User: The target is lysozyme: MIDIEQLKADLRRDEGTRAKPYRDTVGKLTIGVGRNLDDVGLVPGEIELLLSNDTHTVVAALNQHCPWWVELPEPQGRALANMCFNLGVTRLLGFKKMLAALEARQFHTAADEALDSKWARQVKGRATRIAALYRTT
The starting nanobody, with each chain numbered sequentially: QVKLEESGGGLVQAGGSLRLSCAASGSLSRLFYVGWFRQAPGKEREFVADIFSDDDSTYYADSVKGRFTIYRDNYKNTVYLQMNSLKPEDTAVYYCNALDKTSFRSYWGQGTQVTVSS

Folding the sequences together gives this model.
Amino acid sequence: MIDIEQLKADLRRDEGTRAKPYRDTVGKLTIGVGRNLDDVGLVPGEIELLLSNDTHTVVAALNQHCPWWVELPEPQGRALANMCFNLGVTRLLGFKKMLAALEARQFHTAADEALDSKWARQVKGRATRIAALYRTT
Amino acid sequence: QVKLEESGGGLVQAGGSLRLSCAASGSLSRLFYVGWFRQAPGKEREFVADIFSDDDSTYYADSVKGRFTIYRDNYKNTVYLQMNSLKPEDTAVYYCNALDKTSFRSYWGQGTQVTVSS
Repeated sequence: MIDIEQLKADLRRDEGTRAKPYRDTVGKLTIGVGRNLDDVGLVPGEIELLLSNDTHTVVAALNQHCPWWVELPEPQGRALANMCFNLGVTRLLGFKKMLAALEARQFHTAADEALDSKWARQVKGRATRIAALYRTT
Repeated sequence: QVKLEESGGGLVQAGGSLRLSCAASGSLSRLFYVGWFRQAPGKEREFVADIFSDDDSTYYADSVKGRFTIYRDNYKNTVYLQMNSLKPEDTAVYYCNALDKTSFRSYWGQGTQVTVSS
């Protein structure tokens, strides 16, 4: 039986710990403690952990910058969180007319403002689905 | 239905400490997060901190980072906000807030007053 904590310590020393992707000595995209993204990638549990962390980040950002969002109906709150996930909070805050409309519960106006954007032209079907959530009765 | 009850507010000198408590009427595990907002007179309610049920991850407003710590006790169904190095600018009514995983409803406590004198 091996000492798992010592093995982890040895691996951190020998592989390094990298928060950002890099190319290893044979050109494979790598991250963390020697995780080969090209050949291994992420397993389902790791994908879920990343999604959970990123969802928490979105909710915390909306609580901070758009605190009125906690009172939105579920479809509209989910649409706003989806946009925030895609754009990041800084770019989301540039949607001033849309956000003002959401705060005023003018949901058809919010959908129109979301669609009237460079973002909507770039993401296409996603913007249509988000606008439909804003319009949900 | 979740009921939230805040306690621990009061008057404290600048530089002092207080610990707020938010007791939930049911299991914290049914909540997506529990957090704190605050509202000073004449101002909008602002985010302070939250903690997520599934992994204890925490998030803080920039104005309180390094001074406030949020944590939970699942046995007591209570979330705490440890407030250190308090400033007069921290004077507000502090509200506990939670999001229910199932109903997707947001719940609020009645608030607890924190007053920091200079």

Model: All structures here, and all verdicts on whether binding rises, falls or holds, are computed rather than measured.

User: The binder's CDR2 residue Tyr59 lies against the target's His56, Thr57 and Ala60, hydrogen-bonding to Thr57. Would ordering Y59V give me a better binder?

Model: No, a worse one is predicted, so the starting design stays. No reliable pose emerges, probably because valine is too short to cover that stretch of helix.

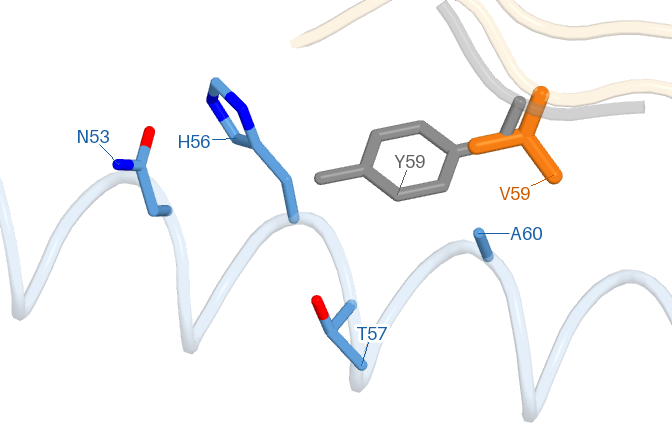
Y59V near the target's His56, Thr57 and Ala60, with the old side chain gray, the new one orange and target residues blue. Here and below, any dashes link polar atoms that lie close in one sampled model; the text goes by what most predictions agree on, which may be fewer bonds.

User: The binder's Ser53, also in CDR2, makes no lasting target contact. Would you expect S53T to loosen the hold?

Model: No, it is predicted to tighten it, making this the current lead. Thr53 makes no lasting contact either, so contacts don't explain the gain; its branched side chain may steady the loop.

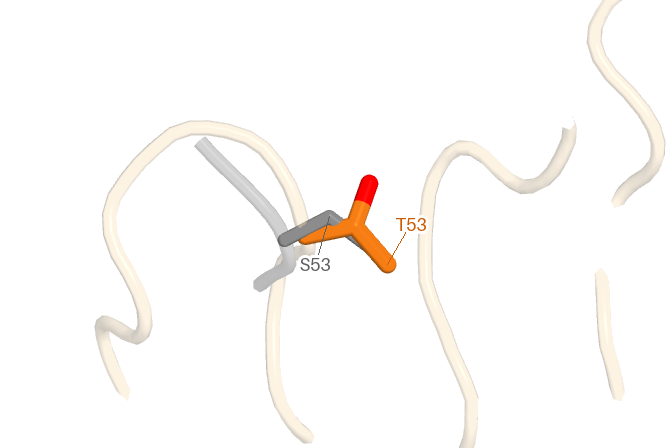
S53T, with no target residue near enough to draw.

User: The binder's Asp54 hydrogen-bonds to the target's Ser52 and His56, while its CDR3 Phe104 rests on Glu74. Which way does affinity move with D54N plus F104S?

Model: Sharply downward in the prediction, with no dependable pose. Losing the charge or losing the ring could be responsible; this step cannot separate them.

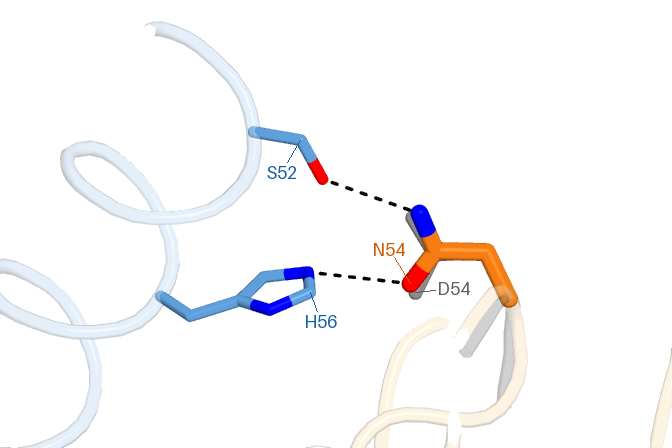
D54N beside the target's Ser52 and His56.

User: The binder's CDR3 Ser106 touches the target's Val70. Might S106Y bind more poorly?

Model: Yes, much poorer binding is expected. The complex becomes uncertain, perhaps because a bulky ring cannot fit where serine does.

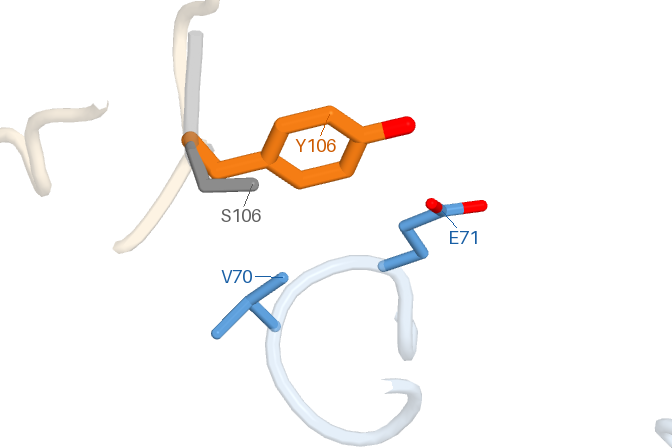
S106Y near the target's Val70 and Glu71.

User: The binder's CDR1 Phe32 sits against the target's His56 and Val59. Is F32Y bad news for binding?

Model: No, good news: predicted binding rises greatly, and this becomes the current lead, with Thr53 retained. Tyr32 touches the same residues, and the binder's Ser106 loses its contact with Val70, so contacts don't account for the gain. The hydroxyl may suit a partly exposed position.

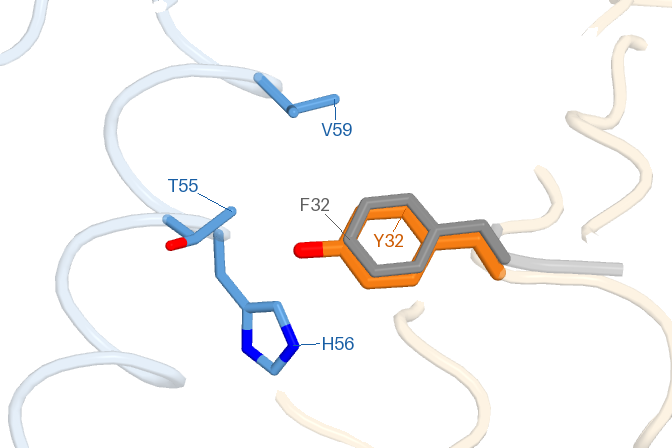
F32Y near the target's Thr55, His56 and Val59.

User: Does D54L, replacing the aspartate bonded to the target's Ser52 and His56, make the binder weaker?

Model: Yes, far weaker by prediction, and without a trustworthy pose. Leucine's side chain cannot accept hydrogen bonds, which likely leaves those polar partners unsatisfied.

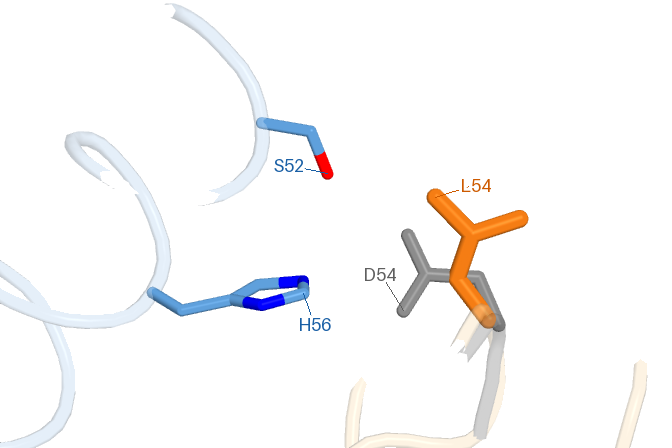
D54L laid onto the earlier pose, beside the target's Ser52 and His56.

User: The binder's CDR2 Phe52 presses on the target's His56 and Val59. Would ordering F52R get me a better binder?

Model: No, a much worse one is expected. Its placement is unresolved; a flexible, charged side chain is probably a poor substitute for a ring against valine.

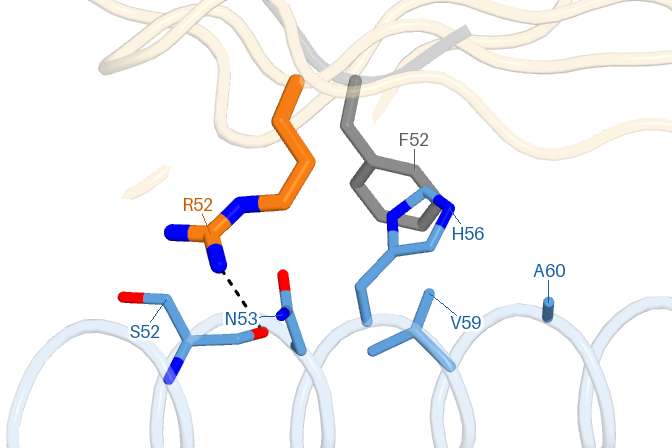
F52R near the target's Ser52, His56, Val59 and Ala60.

User: The binder's CDR1 Tyr33 touches the target's Val59, and its Tyr59 covers His56, Thr57 and Ala60, hydrogen-bonding to Thr57. Would you expect Y33F with Y59F to loosen the hold?

Model: No, the modelled hold tightens, and both mutations join the current lead. Phe33 reaches Asn63 as well as Val59. Phe59 keeps its packing without the hydrogen bond, and the binder's Trp108 loses its bond to Glu71. Neither mutation can be credited alone, but position 59 seems to need its ring more than its hydroxyl.

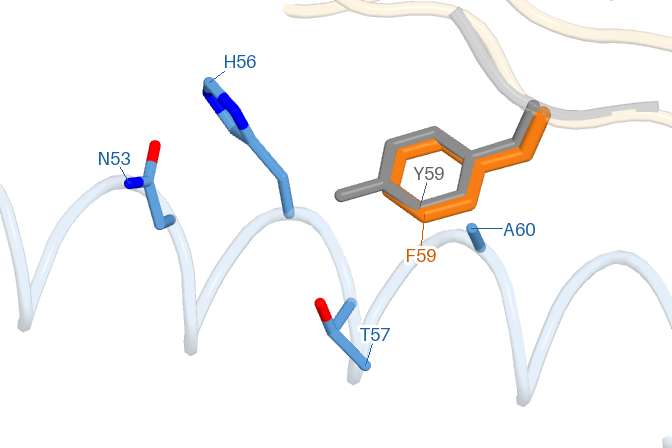
Y59F near the target's His56, Thr57 and Ala60.

User: The binder's Phe52 now meets the target's Ala60 along with His56 and Val59. Where does affinity go with F52T?

Model: Steeply downward, as computed. No convincing pose forms, presumably because threonine is too small to fill the ring's place.

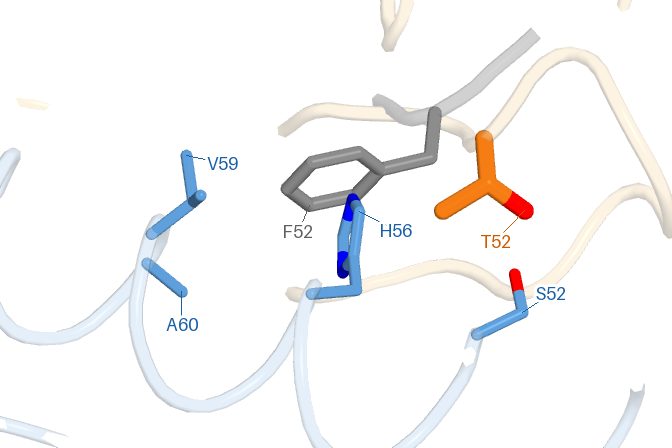
F52T near the target's His56, Val59 and Ala60.

User: The binder's Tyr32 rests on the target's His56 and Val59. Might Y32N bind more poorly?

Model: Yes, it is expected to bind far more poorly, with no settled pose. Asparagine offers polarity but lacks the broad face that probably does the packing.

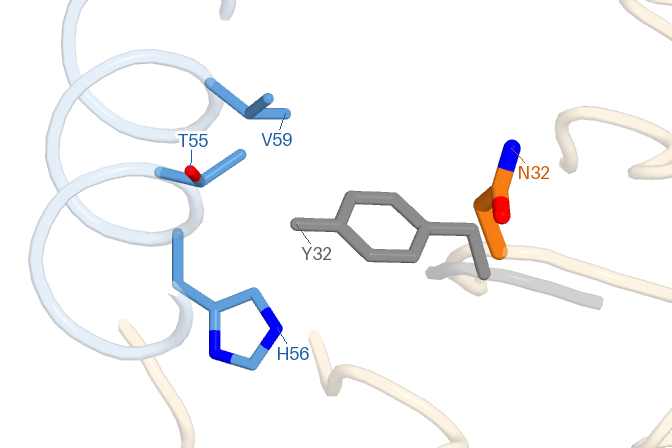
Y32N near the target's Thr55, His56 and Val59.

User: Is D54Y bad news, given Asp54's hydrogen bonds to the target's Ser52 and His56?

Model: Yes, predicted binding suffers badly, and the pose is unreliable. Tyrosine can hydrogen-bond, but it is uncharged and its hydroxyl likely lies too far out to replace aspartate.

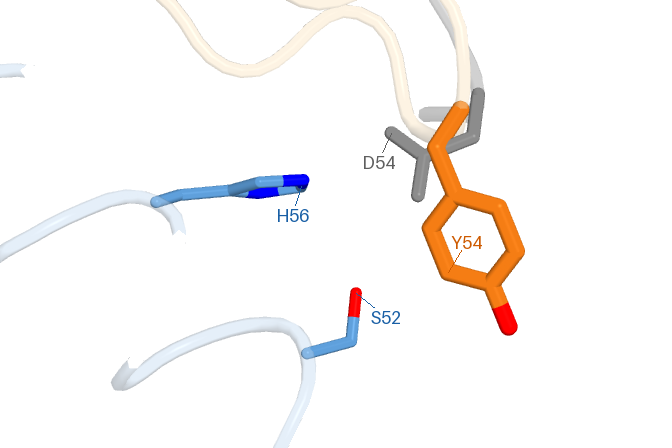
D54Y laid onto the earlier pose, beside the target's Ser52 and His56.

User: Does Y32I, replacing the ring against the target's His56 and Val59, weaken the binder?

Model: Yes, greatly, according to the prediction. Ile32 holds no lasting target contact. The binder's Phe33 loses Asn63, its Phe52 loses Ala60, and its Ser106 loses a hydrogen bond to Val70's backbone, although Trp108 regains its bond to Glu71. Hydrophobicity alone seems insufficient without an aromatic ring's reach and flatness.

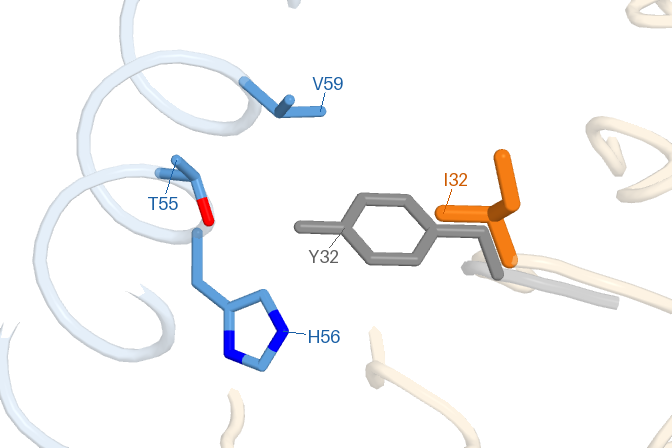
Y32I near the target's Thr55, His56 and Val59.

User: Would ordering F52W, enlarging the ring on the target's His56, Val59 and Ala60, give me a better binder?

Model: No, the prediction is a far worse one, with no credible pose. Tryptophan may be too large. Alongside arginine and threonine, it suggests that this site fits phenylalanine closely.

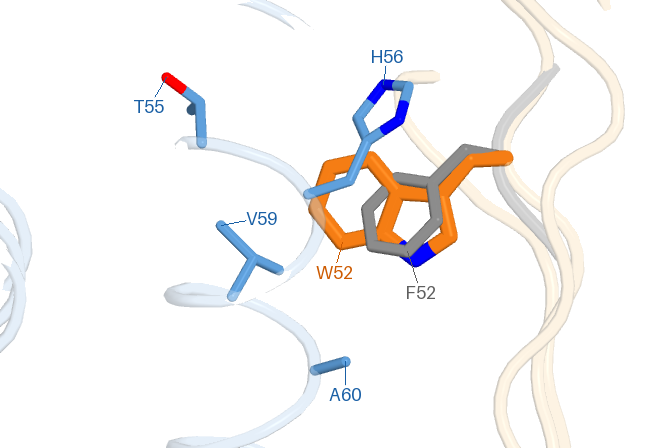
F52W laid onto the earlier pose, near the target's His56, Val59 and Ala60.

User: Would you expect D54H, at the position bonded to the target's Ser52 and His56, to loosen the hold?

Model: Yes, the computed hold loosens greatly. His54 leans on His56 without aspartate's hydrogen bonds. The binder appears to shift: its Tyr32, Phe37 and Leu99 gain contacts with Thr55, Val70 and Val59 respectively, while its framework residues Phe37 and Phe47 leave Asn63, and Phe47 also leaves Gln64. Aspartate's short, charged side chain probably anchors the binder's position.

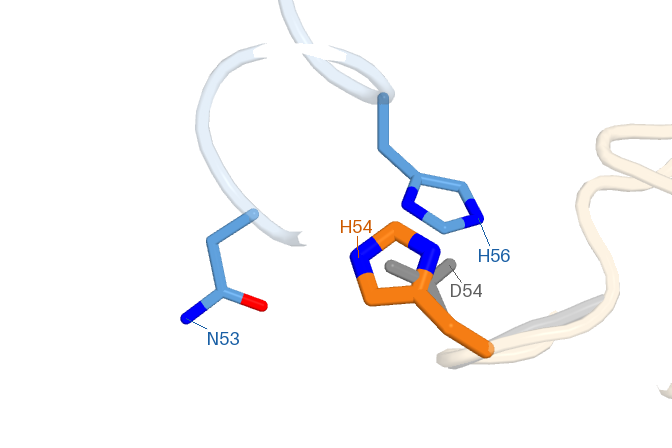
D54H near the target's Asn53 and His56, with the old binder laid onto the new pose.

User: The binder's Tyr32 contacts the target's His56 and Val59, and its CDR3 Asn97 touches Val70. Which direction does affinity take with Y32T plus N97Y?

Model: Far downward in the model, leaving the pose in doubt. That fits the earlier losses on removing the ring at 32, but crowding by Tyr97 could also contribute.

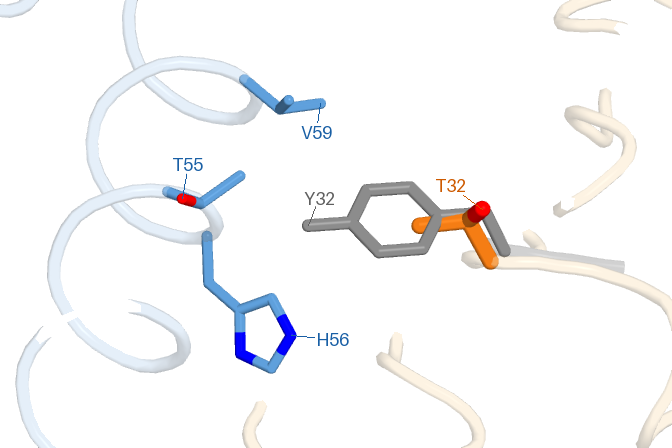
Y32T near the target's Thr55, His56 and Val59.

User: The binder's CDR2 Asp55 only grazes the target's Asn53 and His56. Might D55E bind more poorly?

Model: Yes, poorer binding is expected. Glu55 reaches Leu49 and His56, the binder's Ser57 packs against His56, and its Trp108 bonds to Glu71. These gains don't explain the decline, though holding a longer, charged side chain beside leucine may be costly.

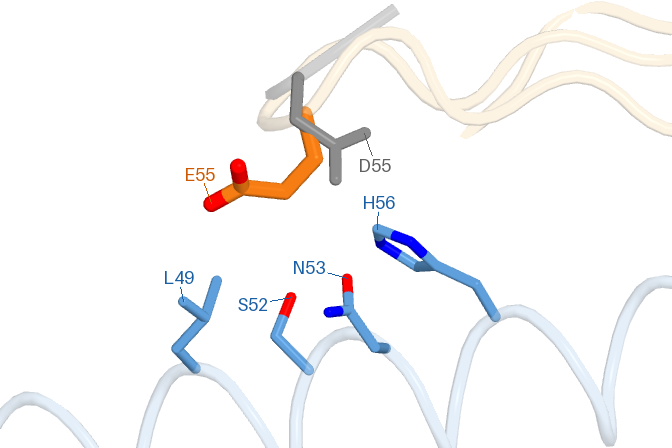
D55E near the target's Leu49, Asn53 and His56.

User: Which design is best overall, and what does this target want?

Model: The current lead, carrying F32Y, Y33F, S53T and Y59F, has a confidently modelled interface and is predicted to bind far better than the start: QVKLEESGGGLVQAGGSLRLSCAASGSLSRLYFVGWFRQAPGKEREFVADIFTDDDSTFYADSVKGRFTIYRDNYKNTVYLQMNSLKPEDTAVYYCNALDKTSFRSYWGQGTQVTVSS

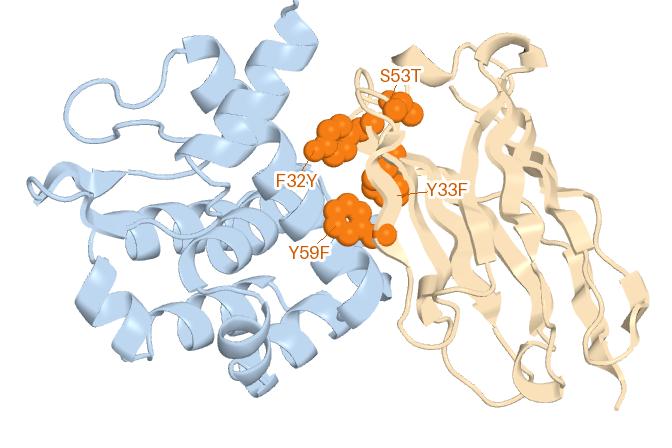
The final complex, with the target pale blue, the binder pale orange and the changed side chains as orange spheres.

The predictions favor aromatic rings against the target helix bearing His56, Val59 and Ala60: tyrosine at binder position 32 and phenylalanine at 33, 52 and 59, with 33 and 59 changed to phenylalanine only as a pair. They also favor Asp54 for hydrogen bonds to the target's Ser52 and His56, threonine at 53 and aspartate over glutamate at 55.

In supporting contacts whose importance is untested, the binder's Ser57 bonds to His56, while its Phe37, Phe47 and Asp50 gather around Asn63. Its Asn97, Ser106 and Trp108 meet Val70, and its Phe104 rests on Glu74.

The predictions disfavor removing the rings at binder positions 32, 52 or 59, enlarging Phe52, replacing Asp54 with leucine, tyrosine or histidine, and putting bulky tyrosine at 106.